The starting design is a 79-residue minibinder that lays two helices against a largely helical patch of an HD domain-containing protein from Burkholderiales. All structures and outcomes here are computed predictions, and real binding may differ.

Target sequence: MKLLDAYKLAATLHAGQVDKGGRPYIEHLSRVFIRVLEQGGERDQQIAALLHDAIEDGHTTEDSLLELGVPRTAVELIAVLTRREGQSYSDYIRGVLARDRAALVKRCDLADNLDEERLNVLAPQVSQRLKAKYGGALSILDGLVQDAA

Starting binder sequence: DKKILEKYEKILEKLLERMQVIIEKIKKIPDPDSEDSKKLKKELKKLLKELFKYMGKWAKAKRALEKEEKKDKKDKKIR

Computed backbone of the complex, before any changes:
Amino acid sequence: MKLLDAYKLAATLHAGQVDKGGRPYIEHLSRVFIRVLEQGGERDQQIAALLHDAIEDGHTTEDSLLELGVPRTAVELIAVLTRREGQSYSDYIRGVLARDRAALVKRCDLADNLDEERLNVLAPQVSQRLKAKYGGALSILDGLVQDAA
Amino acid sequence: DKKILEKYEKILEKLLERMQVIIEKIKKIPDPDSEDSKKLKKELKKLLKELFKYMGKWAKAKRALEKEEKKDKKDKKIR
Repeated sequence: MKLLDAYKLAATLHAGQVDKGGRPYIEHLSRVFIRVLEQGGERDQQIAALLHDAIEDGHTTEDSLLELGVPRTAVELIAVLTRREGQSYSDYIRGVLARDRAALVKRCDLADNLDEERLNVLAPQVSQRLKAKYGGALSILDGLVQDAA
Repeated sequence: DKKILEKYEKILEKLLERMQVIIEKIKKIPDPDSEDSKKLKKELKKLLKELFKYMGKWAKAKRALEKEEKKDKKDKKIR
């Protein structure tokens, strides 16, 4: 699958979706992809960055992604990055941590969620709650990948 | 129509290629706070804005084409 094909798929699956600040969701996915590129992420991690919320947000399935030509290694990363129904956020983050290649993508995702420009357009109470949630998750991911720090 | 989609796809492909070249240049600069690194990061932000613009144009054109194709398919099932 070419990178542009994955990009078009992400834009199609998330069409009409907006983030908490009212911006098209594809913009968040694009910035996560760029961070993954900057961190030396491989093609399957780059594709996973673009599609990491596609299953969680109910737009597709693992089998459908495979059928559309998404590489199996990318689909496996997306599956790890998908929080299961009933799974606590803490347990989800620990599950991501167990897979270094997925953890790289998640750190990039959390870094974008912690971007001050994105947080500053939200109500102060919402912004503070999200900073605590995402900062806590990032601390957990960084605590077990200390060799990179 | 299909020609406009192909035009936007070519623009998007070139933007992605240019962004990747810039990122590789940034990675080769030892000091991330240097003026050379800052200039490249500023250019990357400009390219990202262009990517958002043309991805939006592509998505709108794609949706319009899909609506026309649904109408044509429905008309063809009339017997």

On the binder's first helix, E9 forms a salt bridge with target K8, while L12, L16, M19 and I23 together cover target L4, Y7, F33, I34, L37 and E38. On its second helix, L51, M55 and W58 meet target Y7, K8 and A11, and F52 rests on target E27 and S30. Each trial makes substitutions in the parent sequence, the best binder up to that point.

## Trial 1

What do E9→W and W58→Y do, given that both original residues contact target K8?

The design ranks far worse, and the parent sequence stays. The binder can no longer be placed reliably on the target. Losing the salt bridge while changing the ring beside it may undermine this end of the interface, though the two effects cannot be separated.

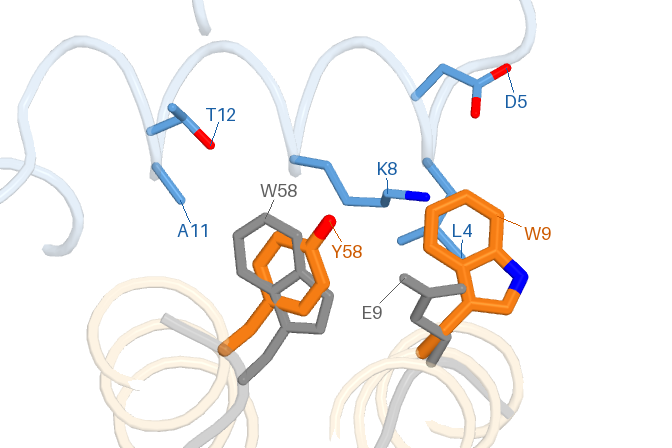
E9→W and W58→Y near target L4, K8 and A11, with old side chains in gray, new ones in orange and target residues in blue. These views use one predicted model apiece and draw its polar contacts as dashes; a bond that most other predictions lack is treated as absent in the text.

## Trial 2

Binder E69, on the second helix, has no persistent contact with the target. Does E69→D matter?

The ranking is essentially unchanged, and E69 is retained. Aspartate finds no steady partner either, so shortening this acid probably goes unnoticed at the interface.

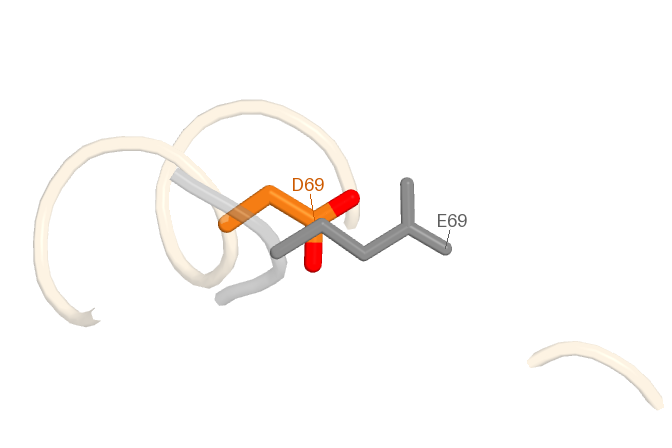
E69→D, with no target residue near enough to draw.

## Trial 3

On the binder's second helix, L51 lies against target Y7 and A59 has no steady partner. How do L51→I and A59→V fare?

The modelled interface improves, and both enter the parent sequence. I51 keeps target Y7, V59 reaches target A11, and contact with target F33 passes from binder L16 to M19. Valine's extra methyl groups plausibly fill space over the small alanine, but neither substitution is tested alone.

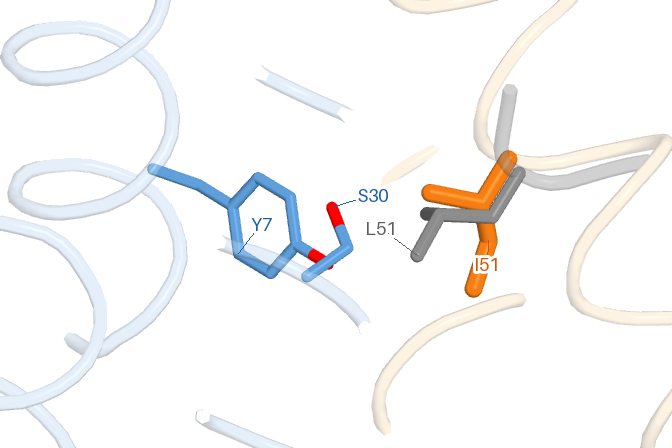
L51→I beside target Y7 and S30.

## Trial 4

Binder L12 touches target L4, and binder L16 touches target L4 and Y7. What follows from L12→H and L16→F?

The calculation strongly disfavors the pair, and it is dropped. H12 has no stable contact, although F16 keeps both partners and adds target L3, and binder R63 reaches target A15. A polar histidine may suit this hydrophobic patch poorly, or the phenyl ring may crowd it.

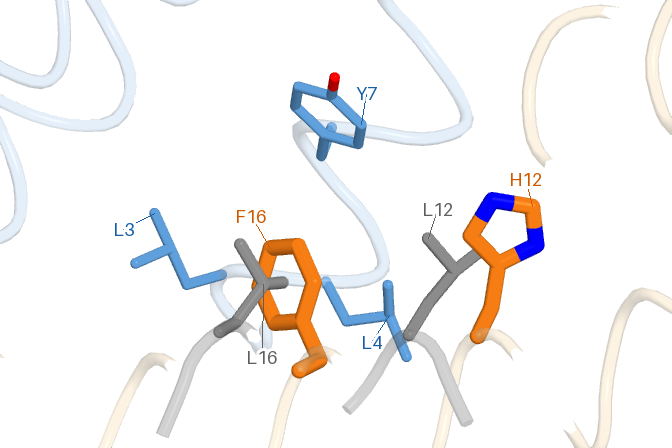
L12→H and L16→F near target L3, L4 and Y7.

## Trial 5

Binder K27 leans on target E38 from the first helix, and binder M55 covers target Y7 and A11 from the second. What happens with K27→R and M55→V?

This design ranks better and becomes the parent sequence. R27 still lies against target E38 and now donates a hydrogen bond to its backbone. V55 keeps target Y7 and trades A11 for I26, while binder R63 gains target A15. Arginine's far-reaching donor group and valine's compact shape could each contribute.

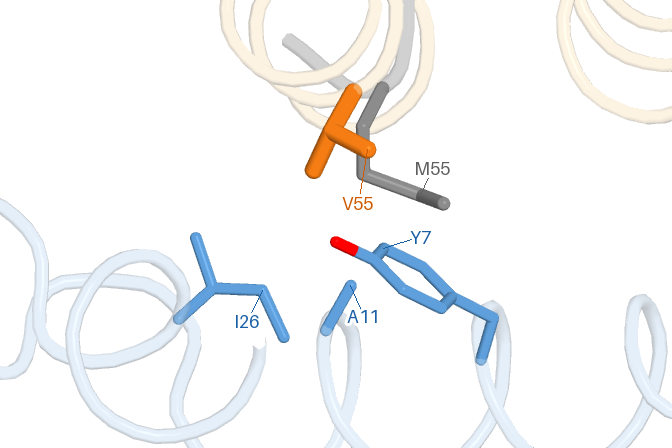
M55→V among target Y7, A11 and I26.

## Trial 6

Binder M19 now contacts target F33 and I34, and binder W58 contacts target K8 and A11. What is the effect of M19→N with W58→Q?

The pair is predicted to be severely damaging and is discarded. No dependable arrangement of the complex emerges. Polar amides are probably poor replacements for large hydrophobic side chains, since burying them costs hydrogen bonds to water.

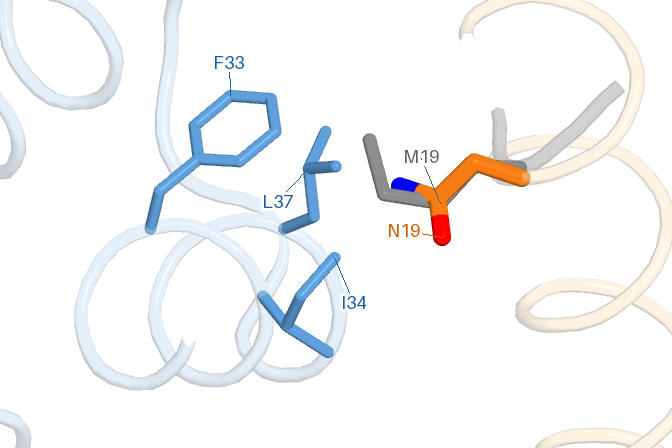
M19→N near target F33, I34 and L37.

## Trial 7

Binder V55 meets target Y7 and I26, while binder K73, farther along the second helix, has no lasting contact. How do V55→I and K73→G compare with the parent sequence?

They rank about level with it and are not adopted. I55 adds target A11, while binder E13 loses a contact with target L4. Position 55 seems to have room for another carbon without clearly profiting from it.

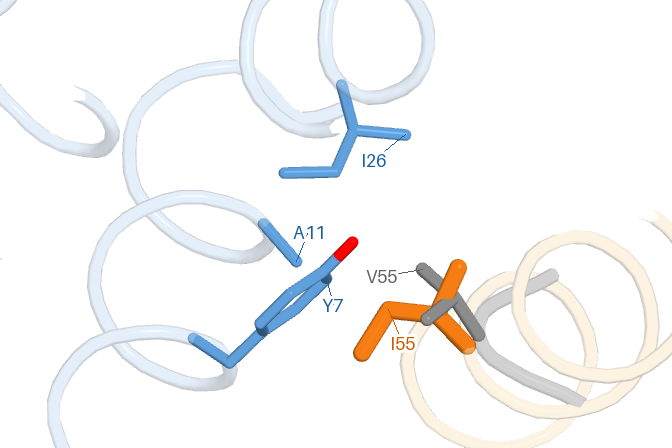
V55→I beside target Y7, A11 and I26.

## Trial 8

In the binder's first helix, L12 now only grazes target L4, and Q20 brushes target L3 and L37. What comes of L12→P and Q20→M?

The modelled interface deteriorates sharply, so neither is kept. P12 still grazes target L4, and M20 has no steady contact. Binder V55 loses target I26, and binder K45 gains a salt bridge with target E117. Proline is the likelier cause, because it lacks the backbone hydrogen bond donor that a helix needs.

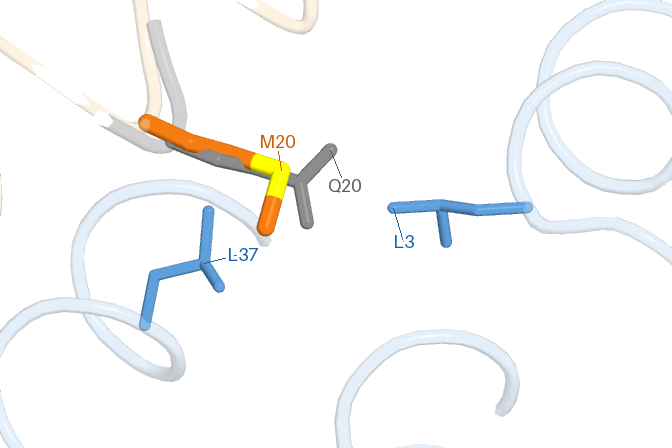
Q20→M near target L3 and L37.

## Trial 9

Binder R27 rests on target E38 and hydrogen-bonds to its backbone. What does R27→F do on its own?

It ranks far worse, and arginine stays. F27 gives up both interactions and merely skims target G40. The likely reason is that this spot calls for a hydrogen bond donor, which a phenyl ring cannot supply.

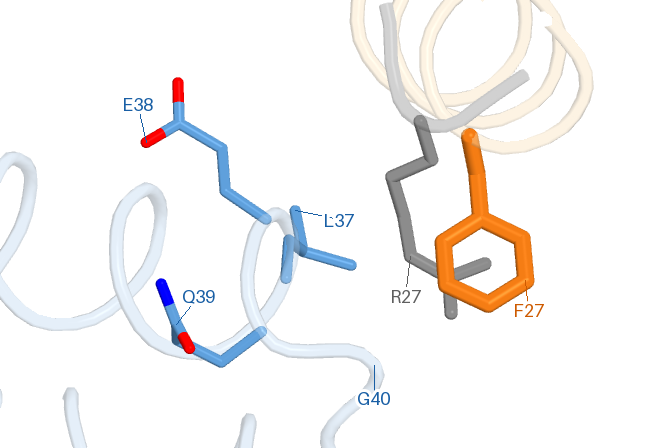
R27→F near target L37, E38 and G40.

## Trial 10

Binder E9 pairs with target K8, and binder F52 sits on target E27 and S30. How does the calculation treat E9→L with F52→Y?

It disfavors them, leaving the parent sequence in place. L9 touches target K8 without the salt bridge. Y52 keeps target E27, loses S30 and forms a hydrogen bond with target R31. That bond may not repay the lost charge pair, or the hydroxyl may itself displace the ring.

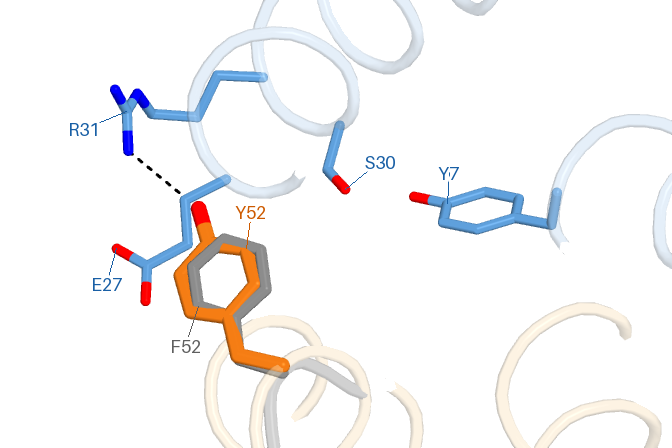
F52→Y beside target E27, S30 and R31.

## Trial 11

With binder M19 against target F33 and I34, and binder R27 bonded to target E38, what do M19→F and R27→I bring?

The result ranks far below the parent sequence and is set aside. F19 keeps target I34 and exchanges F33 for L37, while I27 makes only glancing contact with target L37 and E38. The missing hydrogen bond could explain the drop, as in trial 9, so the role of F19 remains uncertain.

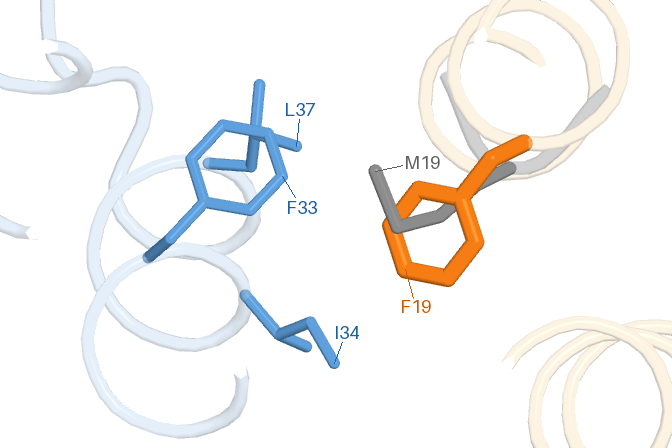
M19→F among target F33, I34 and L37.

## Trial 12

Binder L12 makes marginal contact with target L4. What is expected of L12→Y?

It is predicted to be highly damaging, and leucine remains. Y12 settles against target L4 and Y7, but farther along the helix, binder I23 and R27 both stop packing against target E38. The bulky ring may shift the helix, gaining local contact at the expense of the other end.

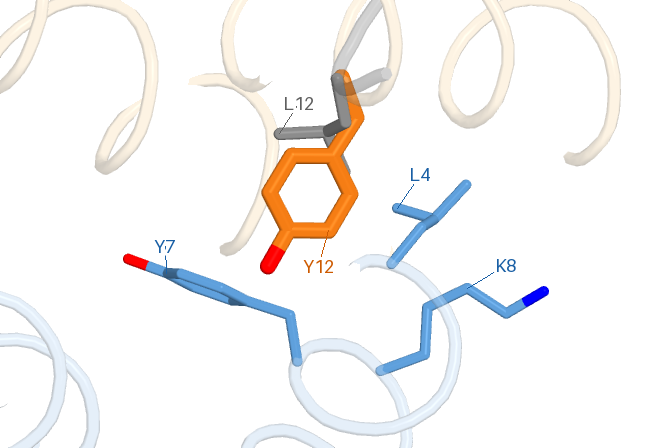
L12→Y near target L4, Y7 and K8.

## Trial 13

Binder Q20 sits at the fringe of target L3 and L37. Where does Q20→F rank?

It ranks about the same and is not carried forward. F20 contacts target L3, F33 and L37, a hydrophobic cluster that should suit it. The contacts do not explain why no gain follows.

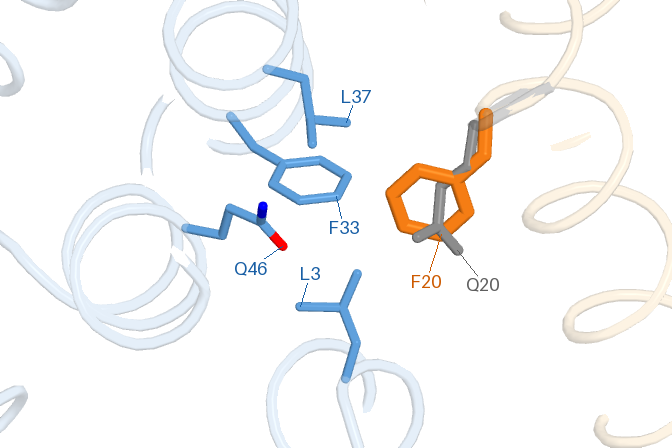
Q20→F beside target L3, F33 and L37.

## Trial 14

Binder M19 spans target F33 and I34. What happens with M19→I alone?

The substitution is predicted to be advantageous and joins the parent sequence. I19 keeps only target I34, but binder L16 picks up target F33 and binder L44 reaches target I34. Binder R63 loses target A15. A shorter, less flexible hydrophobic side chain may let both helices settle more closely around this patch.

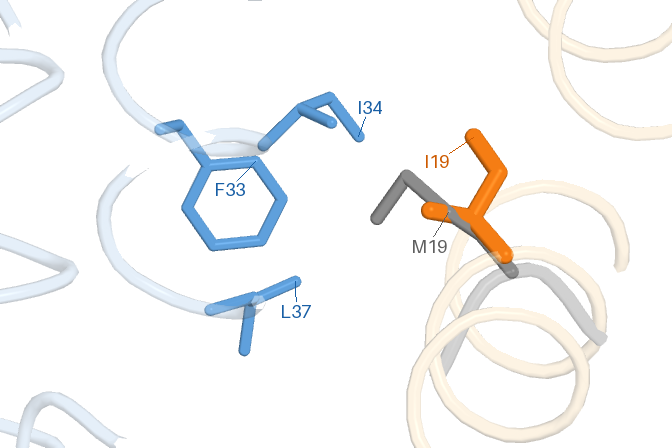
M19→I near target F33, I34 and L37.

## Trial 15

Binder E9 has its salt bridge to target K8, and binder R27 its hydrogen bond to target E38. How do E9→R and R27→Y fare?

They are heavily disfavored by the calculation and are dropped. The prediction yields no trustworthy placement from which to read contacts. Arginine would bring a like charge toward target K8, and tyrosine probably cannot reproduce the bonding geometry of binder R27. Either could be responsible.

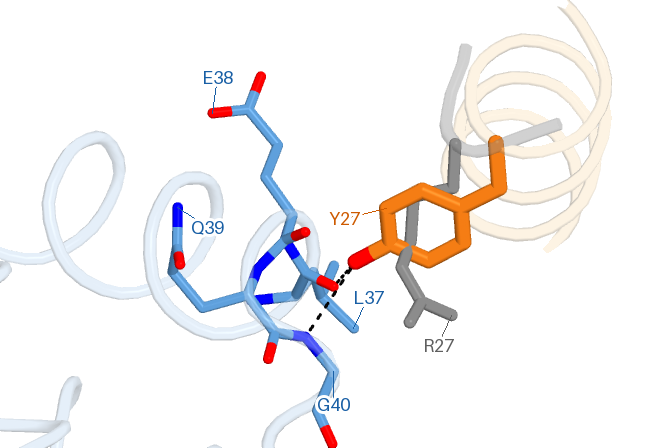
R27→Y near target L37, E38 and G40.

## Trial 16

Binder L12 now lightly brushes target L4 and Y7. What difference does L12→M make?

It is predicted to be tolerated, with no clear gain, so the parent sequence stands. M12 contacts both target residues more fully. Its flexible chain can presumably adapt to a space that tyrosine's rigid ring cannot.

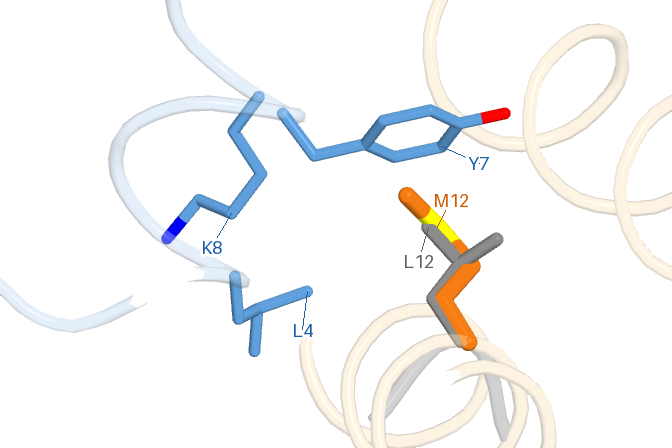
L12→M beside target L4, Y7 and K8.

## Trial 17

Binder I23 contacts target I34, L37 and E38, and binder L48 meets target I34 from the second helix. What results from I23→V and L48→D?

The ranking hardly moves, and neither is adopted. V23 keeps target L37 and E38 but loses I34, D48 only grazes target R31 and I34, and binder E13 loses a salt bridge with target K2. These losses do not account for the level outcome, though the positive charge of target R31 might help accommodate the aspartate.

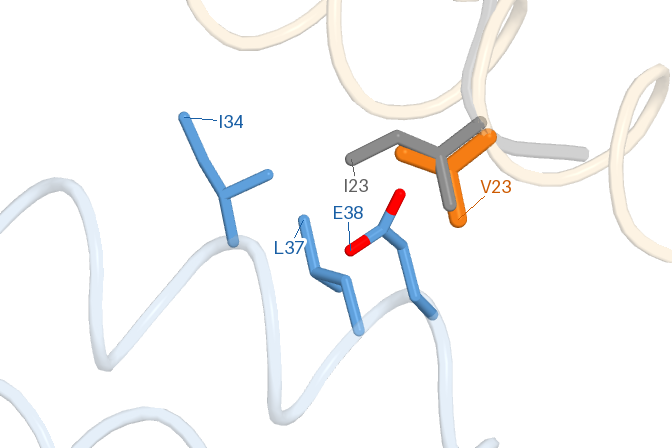
I23→V near target I34, L37 and E38.

## Trial 18

On the binder's first helix, E13 forms a salt bridge with target K2 and touches target L4, while Q20 now rests on target L37. What do E13→Q and Q20→I change?

The calculation shows no clear preference, and the parent sequence is retained. Q13 loses the salt bridge and scarcely reaches target L4, while I20 keeps target L37. This charge pair may be worth little, or the isoleucine may offset its loss.

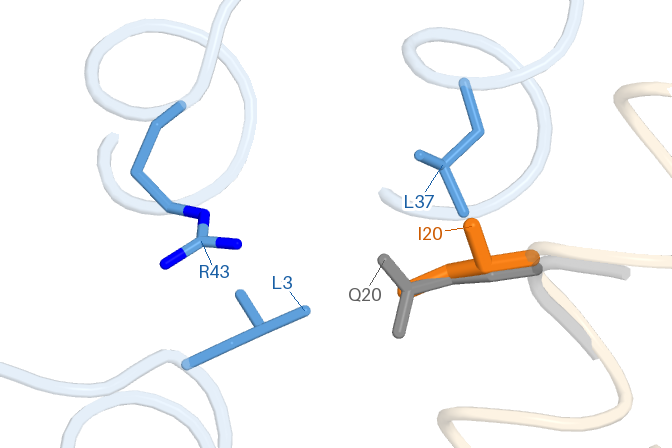
Q20→I beside target L3, L37 and R43.

## The resulting design

The best design comes from trial 14 and carries M19→I, K27→R, L51→I, M55→V and A59→V. It ranks far better than the start, and its interface is predicted with confidence.

Final binder sequence: DKKILEKYEKILEKLLERIQVIIEKIRKIPDPDSEDSKKLKKELKKLLKEIFKYVGKWVKAKRALEKEEKKDKKDKKIR

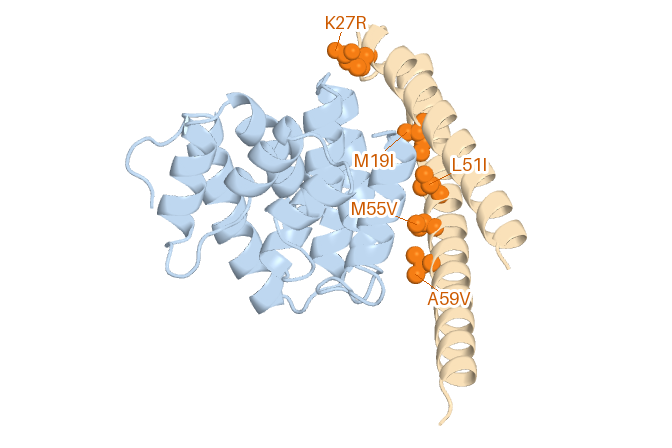
The final complex, with the target in pale blue, the binder in pale orange and side chains that differ from the start as orange spheres.

The predictions favor a hydrophobic core of moderately sized, branched side chains. Binder L16 covers target L3, L4, Y7 and F33, and binder I19, I23, L44 and L48 surround target I34. Binder I51, V55 and V59 together meet target Y7, I26 and A11, flanked by the binder's aromatic F52 and W58. Of the adopted substitutions, only isoleucine at 19 is shown to help on its own.

At the ends of the first helix's contact strip, the predictions favor polar partners: arginine at binder position 27 to reach the backbone of target E38, and probably glutamate at 9 to pair with target K8, although that position is never changed alone. There is some latitude at binder positions 13, 20, 23, 48 and 55, while 12 accepts leucine or methionine.

The clearest things to avoid in the binder are tyrosine at 12 and phenylalanine at 27. Paired substitutions also cast doubt on proline or histidine at 12, isoleucine or tyrosine at 27, and polar amides at 19 and 58. Added contact alone does not improve the ranking, and the predictions favor side chains that fit the hydrophobic patch while leaving the interactions with target K8 and E38 intact.